Target, a GYD domain-containing protein from Gammaproteobacteria (possibly just one domain of it): MAQFMVTATYTDSAFAGMANNPHNREEAIGKILSALNMSLESLHMTLGGKLFMVISGTAEAGGALMIVAGASGSVTDISVDEVFSAADQMDWMQSAAAVMGAYKPANA

Starting design, a 94-residue minibinder: SDSSKLWKDAMRIFLKILAERIKEESDGGDDDMLEVLFALLRDILGDAIAAFAERTGDKEFALDIVEKAIDLIREAGNEDALERYEAIYDEIAS

Predicted complex (target, then binder):
């Protein structure tokens, strides 16, 4: 399972629809993602309707969902970036240190 | 264009995933999850197909994916999704 940072902007019509039917967006999006064998790790929205969320799942399912959601007219300016934890970053640093320690210059 | 191909590929992938998930949840008897899956098929994918057909004029692709979705919906027995997709079919074919 991979993690993705998703950013998007709700359209004016989608934002108006949320005002007409207030609900828990985290709960609603979480159900959608769960239906696709994905999970919602965090969800935030700015006062201007910009969405920031971290999701877990496959790139195939996440990518397809985001493109289809954009095409349906609910969101614009979609970006999806794979993200890594601080623990992942530490593993990379430890692996790099091990490789650097084994490095032998051509004149050695 | 490259964006048209990406749009087509995304719709095919999304339908495939929904078909697999609907089959799994039908076997497991999770009606709440099935309701979510059919809402995604009916509304999110349905709206994307309709927008694609209107924007690109590629009726052949749009009708093909609508027909595949209708076959899935009829097999699973969801009347709200069937009504939406038959309306999409009629609009594209007209």
């Amino acid at each position: 399972m991979a993690q993705f940072m998703v950013t998007a902007t709700y359209t004016d019509s989608a934002f108006a629809g949320m005002a007409n039917n207030p609900h828990n967006r985290e709960e609603a999006i979480g159900k959608i993602l769960s239906a696709l064998n994905m999970s919602l790790e965090s969800l935030h929205m700015t006062l201007g309707g910009k969405l920031f969320m971290v999701i877990s799942g496959t790139a195939e399912a996440g990518g397809a969902l985001m493109i289809v959601a954009g095409a349906s007219g609910s969101v614009t300016d979609i970006s999806v970036d794979e993200v890594f934890s601080a623990a992942d970053q530490m593993d990379w640093m430890q692996s790099a240190a091990a490789v650097m320690g084994a490095y032998k210059p051509a004149n050695a | 264009s490259d964006s048209s191909k990406l749009w087509k590929d995304a719709m095919r992938i999304f339908l495939k995933i929904l078909a697999e998930r609907i089959k799994e949840e039908s076997d497991g008897g999770d009606d709440d999850m099935l309701e979510v899956l059919f809402a995604l098929l009916r509304d999110i994918l349905g709206d994307a197909i309709a927008a694609f057909a209107e924007r690109t004029g590629d009726k052949e692709f749009a009708l093909d994916i609508v027909e595949k979705a209708i076959d899935l919906i009829r097999e699973a027995g969801n009347e709200d999704a069937l009504e939406r997709y038959e309306a999409i079919y009629d609009e594209i074919a007209s």

The site spans two helical stretches of the target, K31 to L36 and E60 to S72, with loop residues N37 and S74 alongside. It is largely nonpolar, and the binder meets it with helices 1 and 2. All structures and binding effects here are model predictions, not experimental findings.

Every edit is to the binder. Each variant is built on and compared with the reference, the best design so far.

## Variant 1

Problem: What happens to affinity for the target when E25→F and I44→L are introduced?

Solution: Predicted affinity rises. In helix 2, I44 rests against target V68, while L44, branching farther from the backbone, also reaches A69. In helix 1, E25 has no stable contact, and F25 grazes target A35. Binder L45 now meets target V68, and R21 gains a hydrogen bond to the target S34 backbone, although M33 loses S34. A closer nonpolar fit may explain the gain, but neither edit can take sole credit. Both are carried forward.

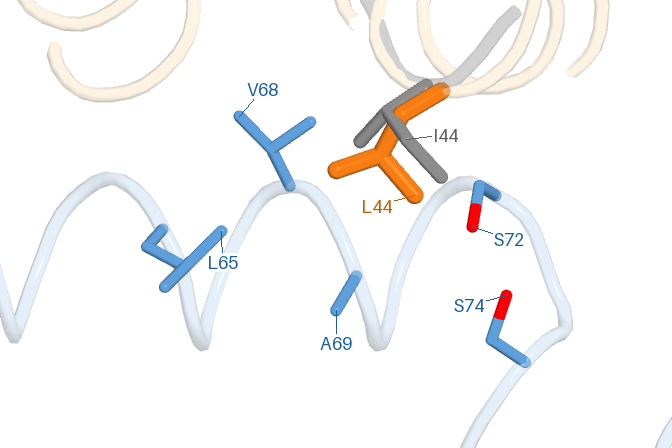
I44→L near target V68 and A69, with the old side chain gray, the new one orange and target residues blue. These views use one predicted model apiece and draw its polar contacts as dashes; the text follows the consensus of the predictions, so the two can differ.

## Variant 2

Problem: Does pairing R21→K with A48→Q make the binder stick better?

Solution: No, predicted binding is far worse, and the model cannot place the binder reliably. In the reference, R21 hydrogen-bonds to the backbone of target S34 and A35 and lies against N37, while A48 sits against target A71 and S72. Lysine keeps the charge but offers fewer hydrogen-bonding options, and glutamine may crowd alanine's space. Either could be responsible.

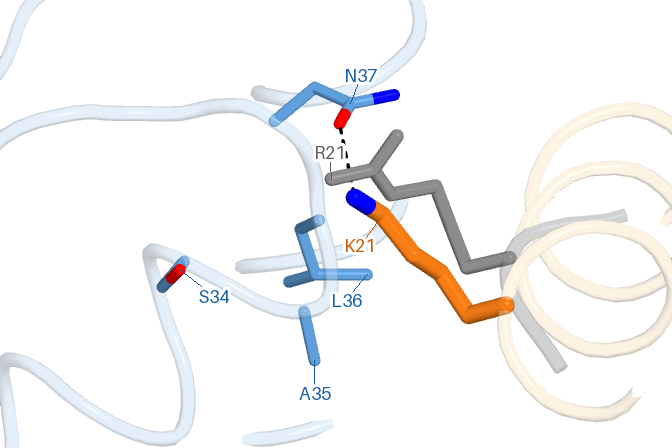
R21→K beside target S34, A35, L36 and N37.

## Variant 3

Problem: If I13→V were the only difference from the reference, would binding remain the same?

Solution: Yes, it is predicted to stay about level. Both side chains touch target E60 and A64 from helix 1, so isoleucine's extra carbon seems dispensable. The reference keeps I13.

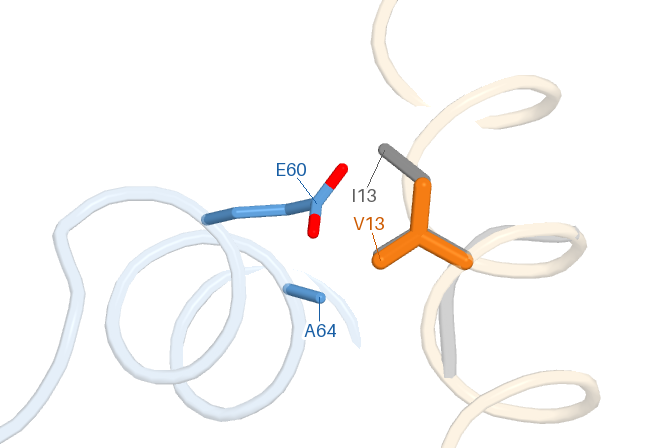
I13→V beside target E60 and A64.

## Variant 4

Problem: What's the binding outcome of W7→T?

Solution: A predicted improvement. W7, early in helix 1, leans on target A71, whereas the much smaller T7 only brushes I67 and A71. The contacts do not explain the gain, though the bulky ring may fit awkwardly at this edge. T7 joins the reference.

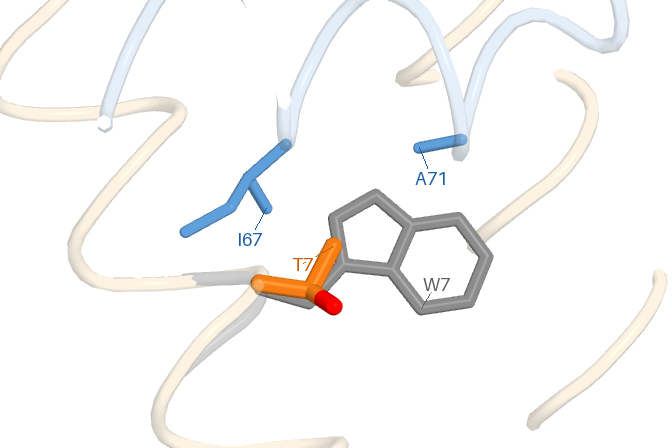
W7→T beside target I67 and A71.

## Variant 5

Problem: Do A10→G and L44→S leave the target bound more firmly than the reference does?

Solution: No, far less firmly in the prediction, with no dependable bound arrangement. In the reference, A10 meets target I67, and L44 covers V68 and A69. Glycine removes a methyl group, and serine puts a small polar group on a nonpolar patch. This variant alone cannot separate their effects.

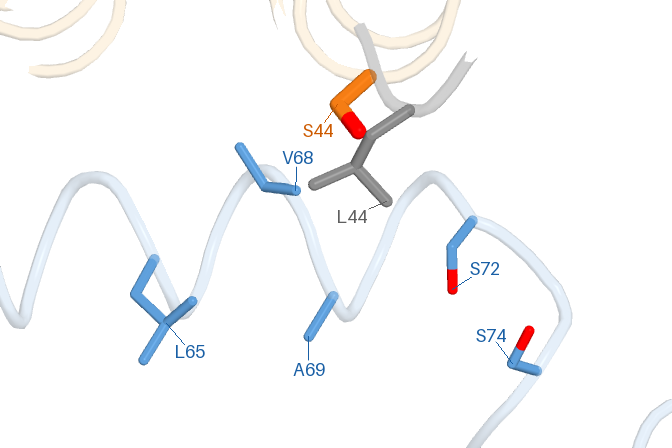
L44→S near target V68, A69 and S72.

## Variant 6

Problem: What happens to affinity when R21→Q and F25→M are introduced?

Solution: Computed affinity holds roughly steady. Q21 keeps the hydrogen bond to the target A35 backbone but gives up S34 and N37. M25 loses phenylalanine's faint touch on A35, while binder M33 regains target S34. Neither the charge at 21 nor the ring at 25 appears essential in this pairing. The reference stands.

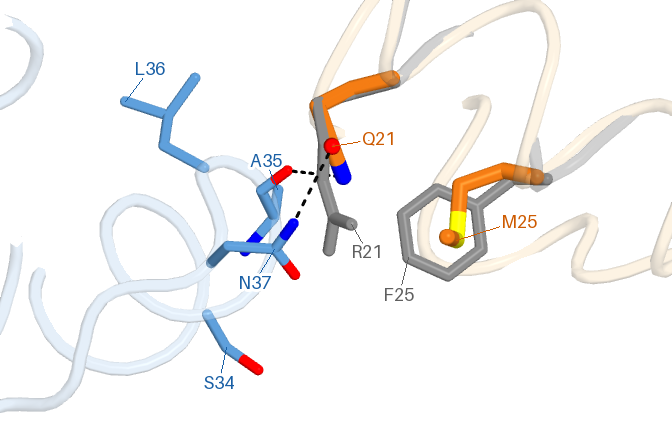
R21→Q and F25→M near target S34 to N37.

## Variant 7

Problem: Does L18→P make the binder stick better?

Solution: No, modelled binding is much worse. L18 only skims target L36, and P18 makes no lasting contact. Binder I17, F25 and M33 actually gain contact with target L36, A35 and S34, respectively, so lost contact is a poor explanation. More likely, proline, which cannot donate a backbone hydrogen bond, destabilizes helix 1.

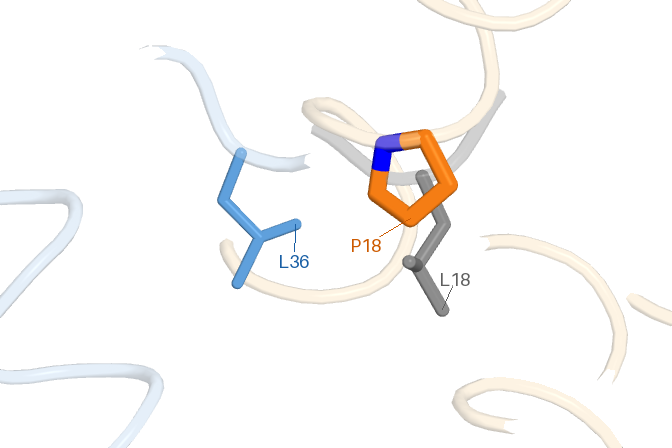
L18→P near target L36.

## Variant 8

Problem: If L45→V and D47→G were the only differences from the reference, would binding remain the same?

Solution: No, it is expected to drop sharply, and the binder's placement becomes uncertain. In the reference, L45 reaches target V68 and D47 lies against S72. Valine shortens that reach, glycine removes a side chain, and both suit a helix less well. The loss could come from contacts, helix 2 stability or both.

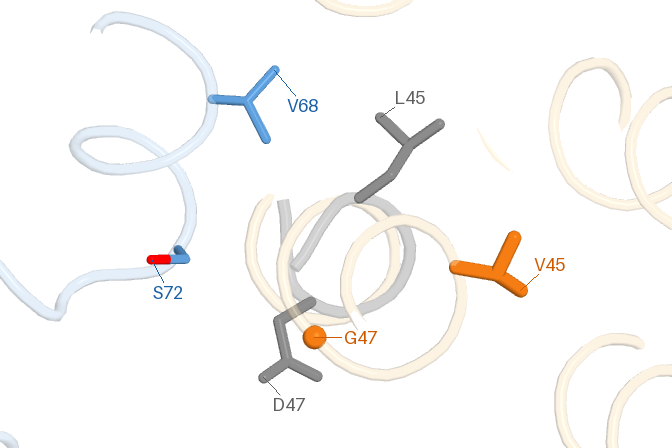
L45→V and D47→G near target V68 and S72.

## Variant 9

Problem: What's the binding outcome of F14→Y with D47→Y?

Solution: A large predicted reduction. F14 in helix 1 nestles among target L36, A64, L65 and V68, bridging both stretches of the site. Y14 keeps the others but loses L36, while Y47 touches target S72 just as D47 does. An added hydroxyl in nonpolar surroundings makes Y14 the likelier cause, though it is not tested alone.

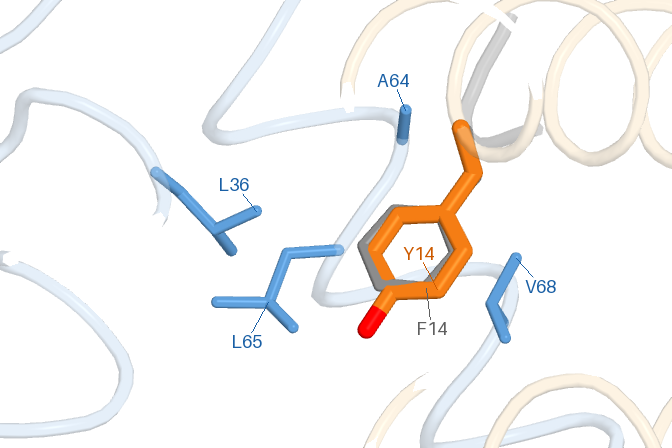
F14→Y among target L36, A64, L65 and V68.

## Variant 10

Problem: Does A10→G by itself leave the target bound more firmly?

Solution: No, about as firmly, according to the model. Alanine's contact with target I67 gives way to glancing contacts with A64, I67 and V68, and binder L44 slips off target A69. The reference keeps A10. Because glycine is tolerated here, the loss in variant 5 points to L44→S, alone or in combination with it.

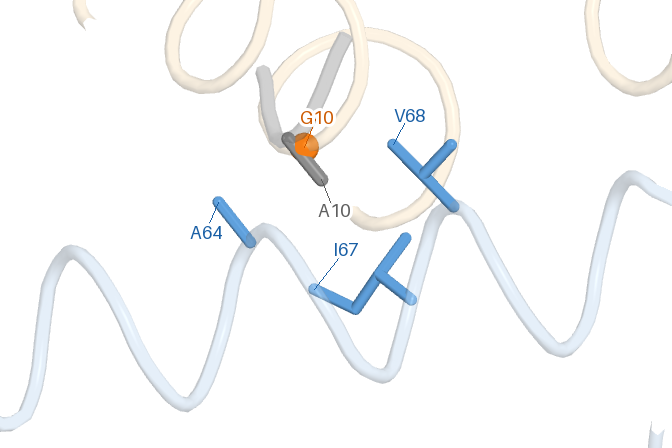
A10→G beside target A64, I67 and V68.

## Variant 11

Problem: What happens to affinity when A87→D is introduced?

Solution: Predicted affinity is essentially unchanged. Position 87 is in helix 4, away from the site, and neither residue makes a persistent target contact. Binder F25 settles closer to target A35 without evident benefit. The edit is not kept.

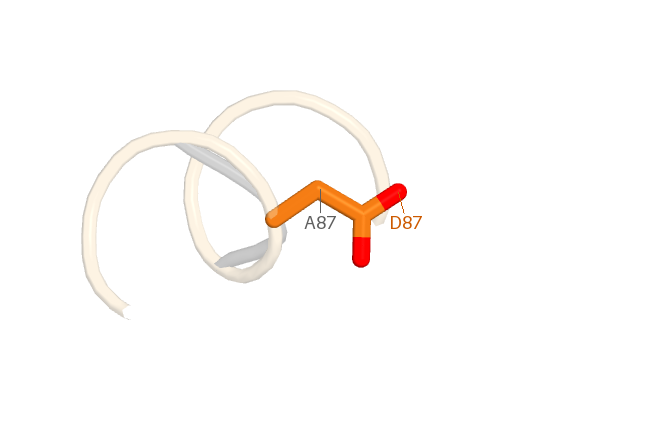
A87→D, with no target residue close enough to be drawn.

## Variant 12

Problem: Does combining F25→K with L37→F make the binder stick better?

Solution: No, binding is predicted to be far worse, and no convincing complex emerges. In the reference, both positions face target A35, F25 loosely and L37 more closely from helix 2. A rigid ring at 37 may be too bulky, or a charge at 25 unwelcome. Variant 6 suggests that losing the F25 ring is not enough to explain it.

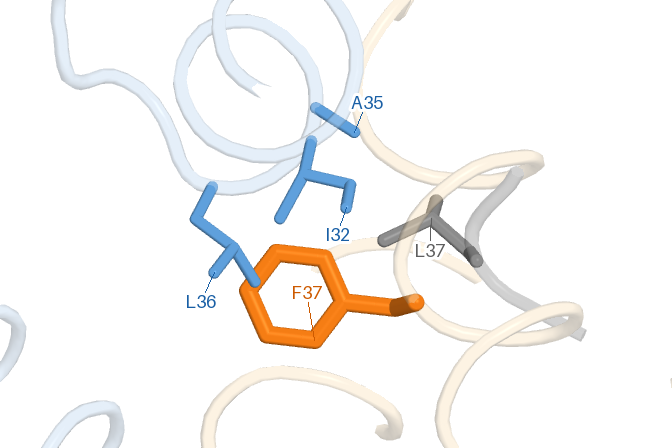
L37→F near target I32, A35 and L36, with the variant laid onto the reference's pose.

## Variant 13

Problem: If M11→K and R21→N were the only differences from the reference, would binding remain the same?

Solution: No, computed binding falls steeply, leaving the binder's position in doubt. In the reference, M11 lightly contacts target V68 and A71, and R21 bonds to the S34 and A35 backbone. Lysine brings charge to a nonpolar edge, and asparagine may be too short to reach the backbone that arginine and glutamine both find. Neither edit is isolated.

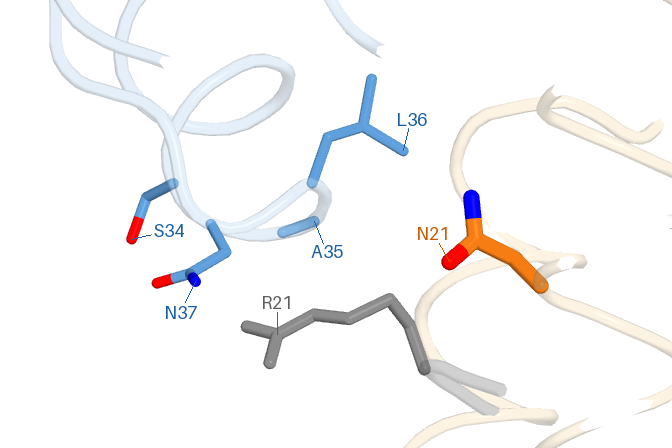
R21→N near target S34 to N37, with the variant superimposed on the reference's pose.

## Variant 14

Problem: What's the binding outcome of V36→W?

Solution: A large reduction is predicted. Binder V36 in helix 2 fits against target K31, I32 and A35. Tryptophan keeps K31 and I32 but loses A35, and binder M33's renewed contact with target S34 does not compensate. The large ring probably cannot seat where compact valine does.

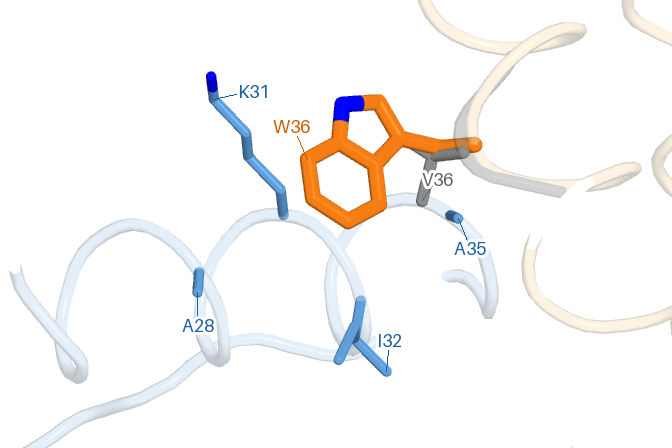
V36→W beside target A28, K31, I32 and A35.

## Variant 15

Problem: Does A10→P leave the target bound more firmly?

Solution: No, modelled binding is weaker. P10 still meets target I67, but binder L6, a turn earlier, loses it. Binder R21 and F25 gain contact with target L36 and A35, respectively. Since glycine is tolerated at 10, the cost probably comes from proline distorting helix 1 rather than from losing alanine.

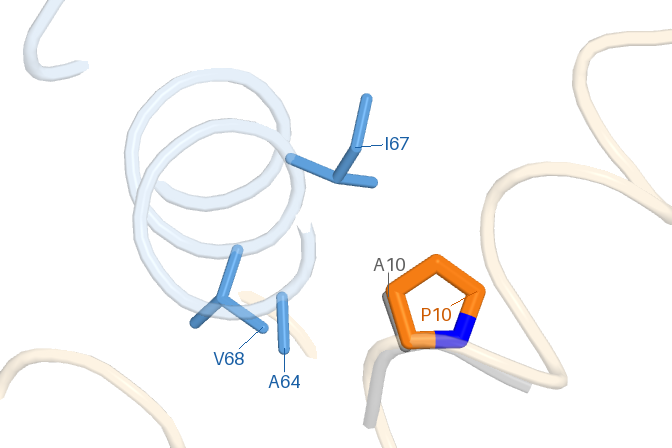
A10→P beside target A64, I67 and V68.

## Variant 16

Problem: What happens to affinity when L44→F and A48→L are introduced?

Solution: Predicted affinity falls a long way, with no trustworthy bound structure. In the reference, L44 and A48 sit a turn apart, covering target V68, A69, A71 and S72. Enlarging both plausibly pushes helix 2 away from the target, although either edit might suffice.

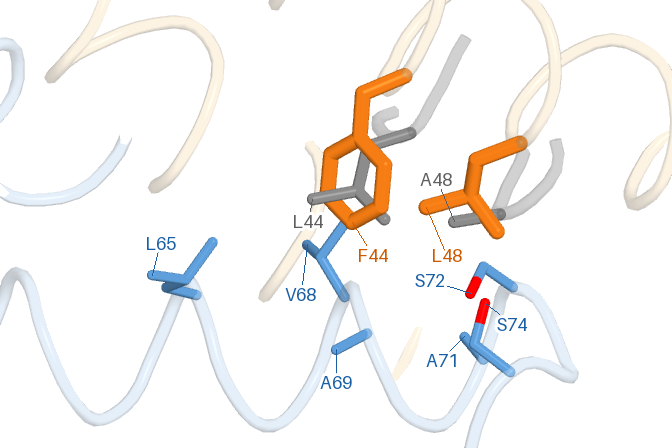
L44→F and A48→L near target V68, A69, A71 and S72.

## Variant 17

Problem: Does F14→Y together with I17→V make the binder stick better?

Solution: No, it is expected to bind much worse. Y14 again keeps target A64, L65 and V68 but loses L36. One turn along, I17 contacts target A61, while the shorter V17 merely grazes L36. Both edits may loosen helix 1's fit.

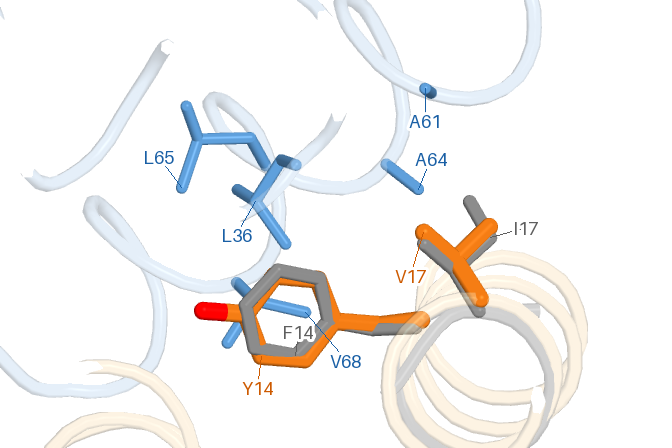
F14→Y and I17→V near target L36, A61, A64, L65 and V68.

## Variant 18

Problem: If I13→R and F14→Y were the only differences from the reference, would binding remain the same?

Solution: No, the model predicts a large decrease. Unlike I13, R13 misses target A64 and hardly reaches E60, despite their opposite charges. Y14 loses target L36 once more, and binder R21 loses its bond to the target S34 backbone. Three poor variants now share Y14, which strongly suggests that its hydroxyl is unwelcome, although each carries a second edit.

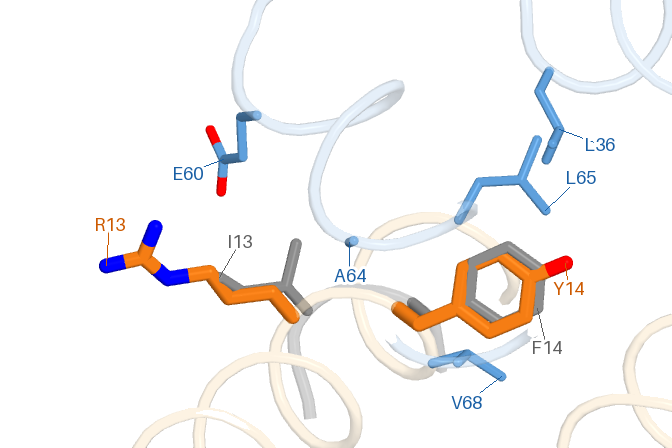
I13→R and F14→Y near target L36, E60, A64, L65 and V68.

## The resulting design

The best design is variant 4, carrying W7→T, E25→F and I44→L. It is predicted to bind far better than the start, with a confidently modelled interface.

Its sequence: SDSSKLTKDAMRIFLKILAERIKEFSDGGDDDMLEVLFALLRDLLGDAIAAFAERTGDKEFALDIVEKAIDLIREAGNEDALERYEAIYDEIAS

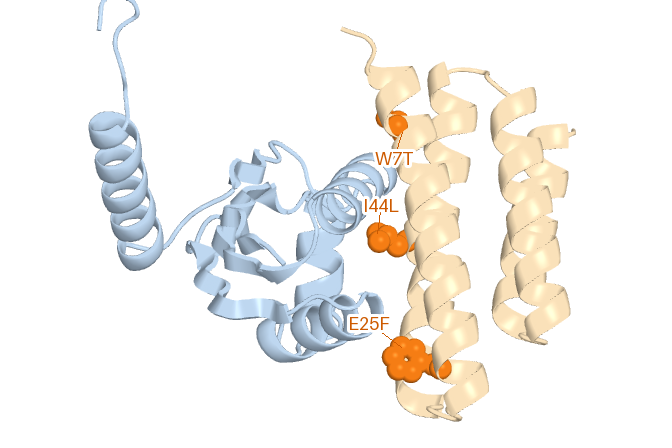
The whole final complex, with the target pale blue, the binder pale orange and side chains that differ from the start as orange spheres.

## What this target wants

The predictions favor a close-fitting nonpolar face on two intact helices. On binder helix 1, they favor phenylalanine at 14, amid target L36, A64, L65 and V68, flanked by isoleucine or valine at 13 and isoleucine at 17. Small residues suit position 10 beside target I67, and threonine does better than tryptophan at 7. Position 21 appears to need a side chain that can hydrogen-bond to the target A35 backbone, as arginine and glutamine do.

On helix 2, the favored design sets compact V36, with L37 and L40, against target K31 to L36. L44 and L45 cover target V68, while D47 and the small A48 meet S72.

The clearest things to avoid are proline at binder positions 10 or 18 and tryptophan at 36. Paired edits also argue against tyrosine at 14, serine at 44 and, less certainly, extra bulk at 37, 44 or 48.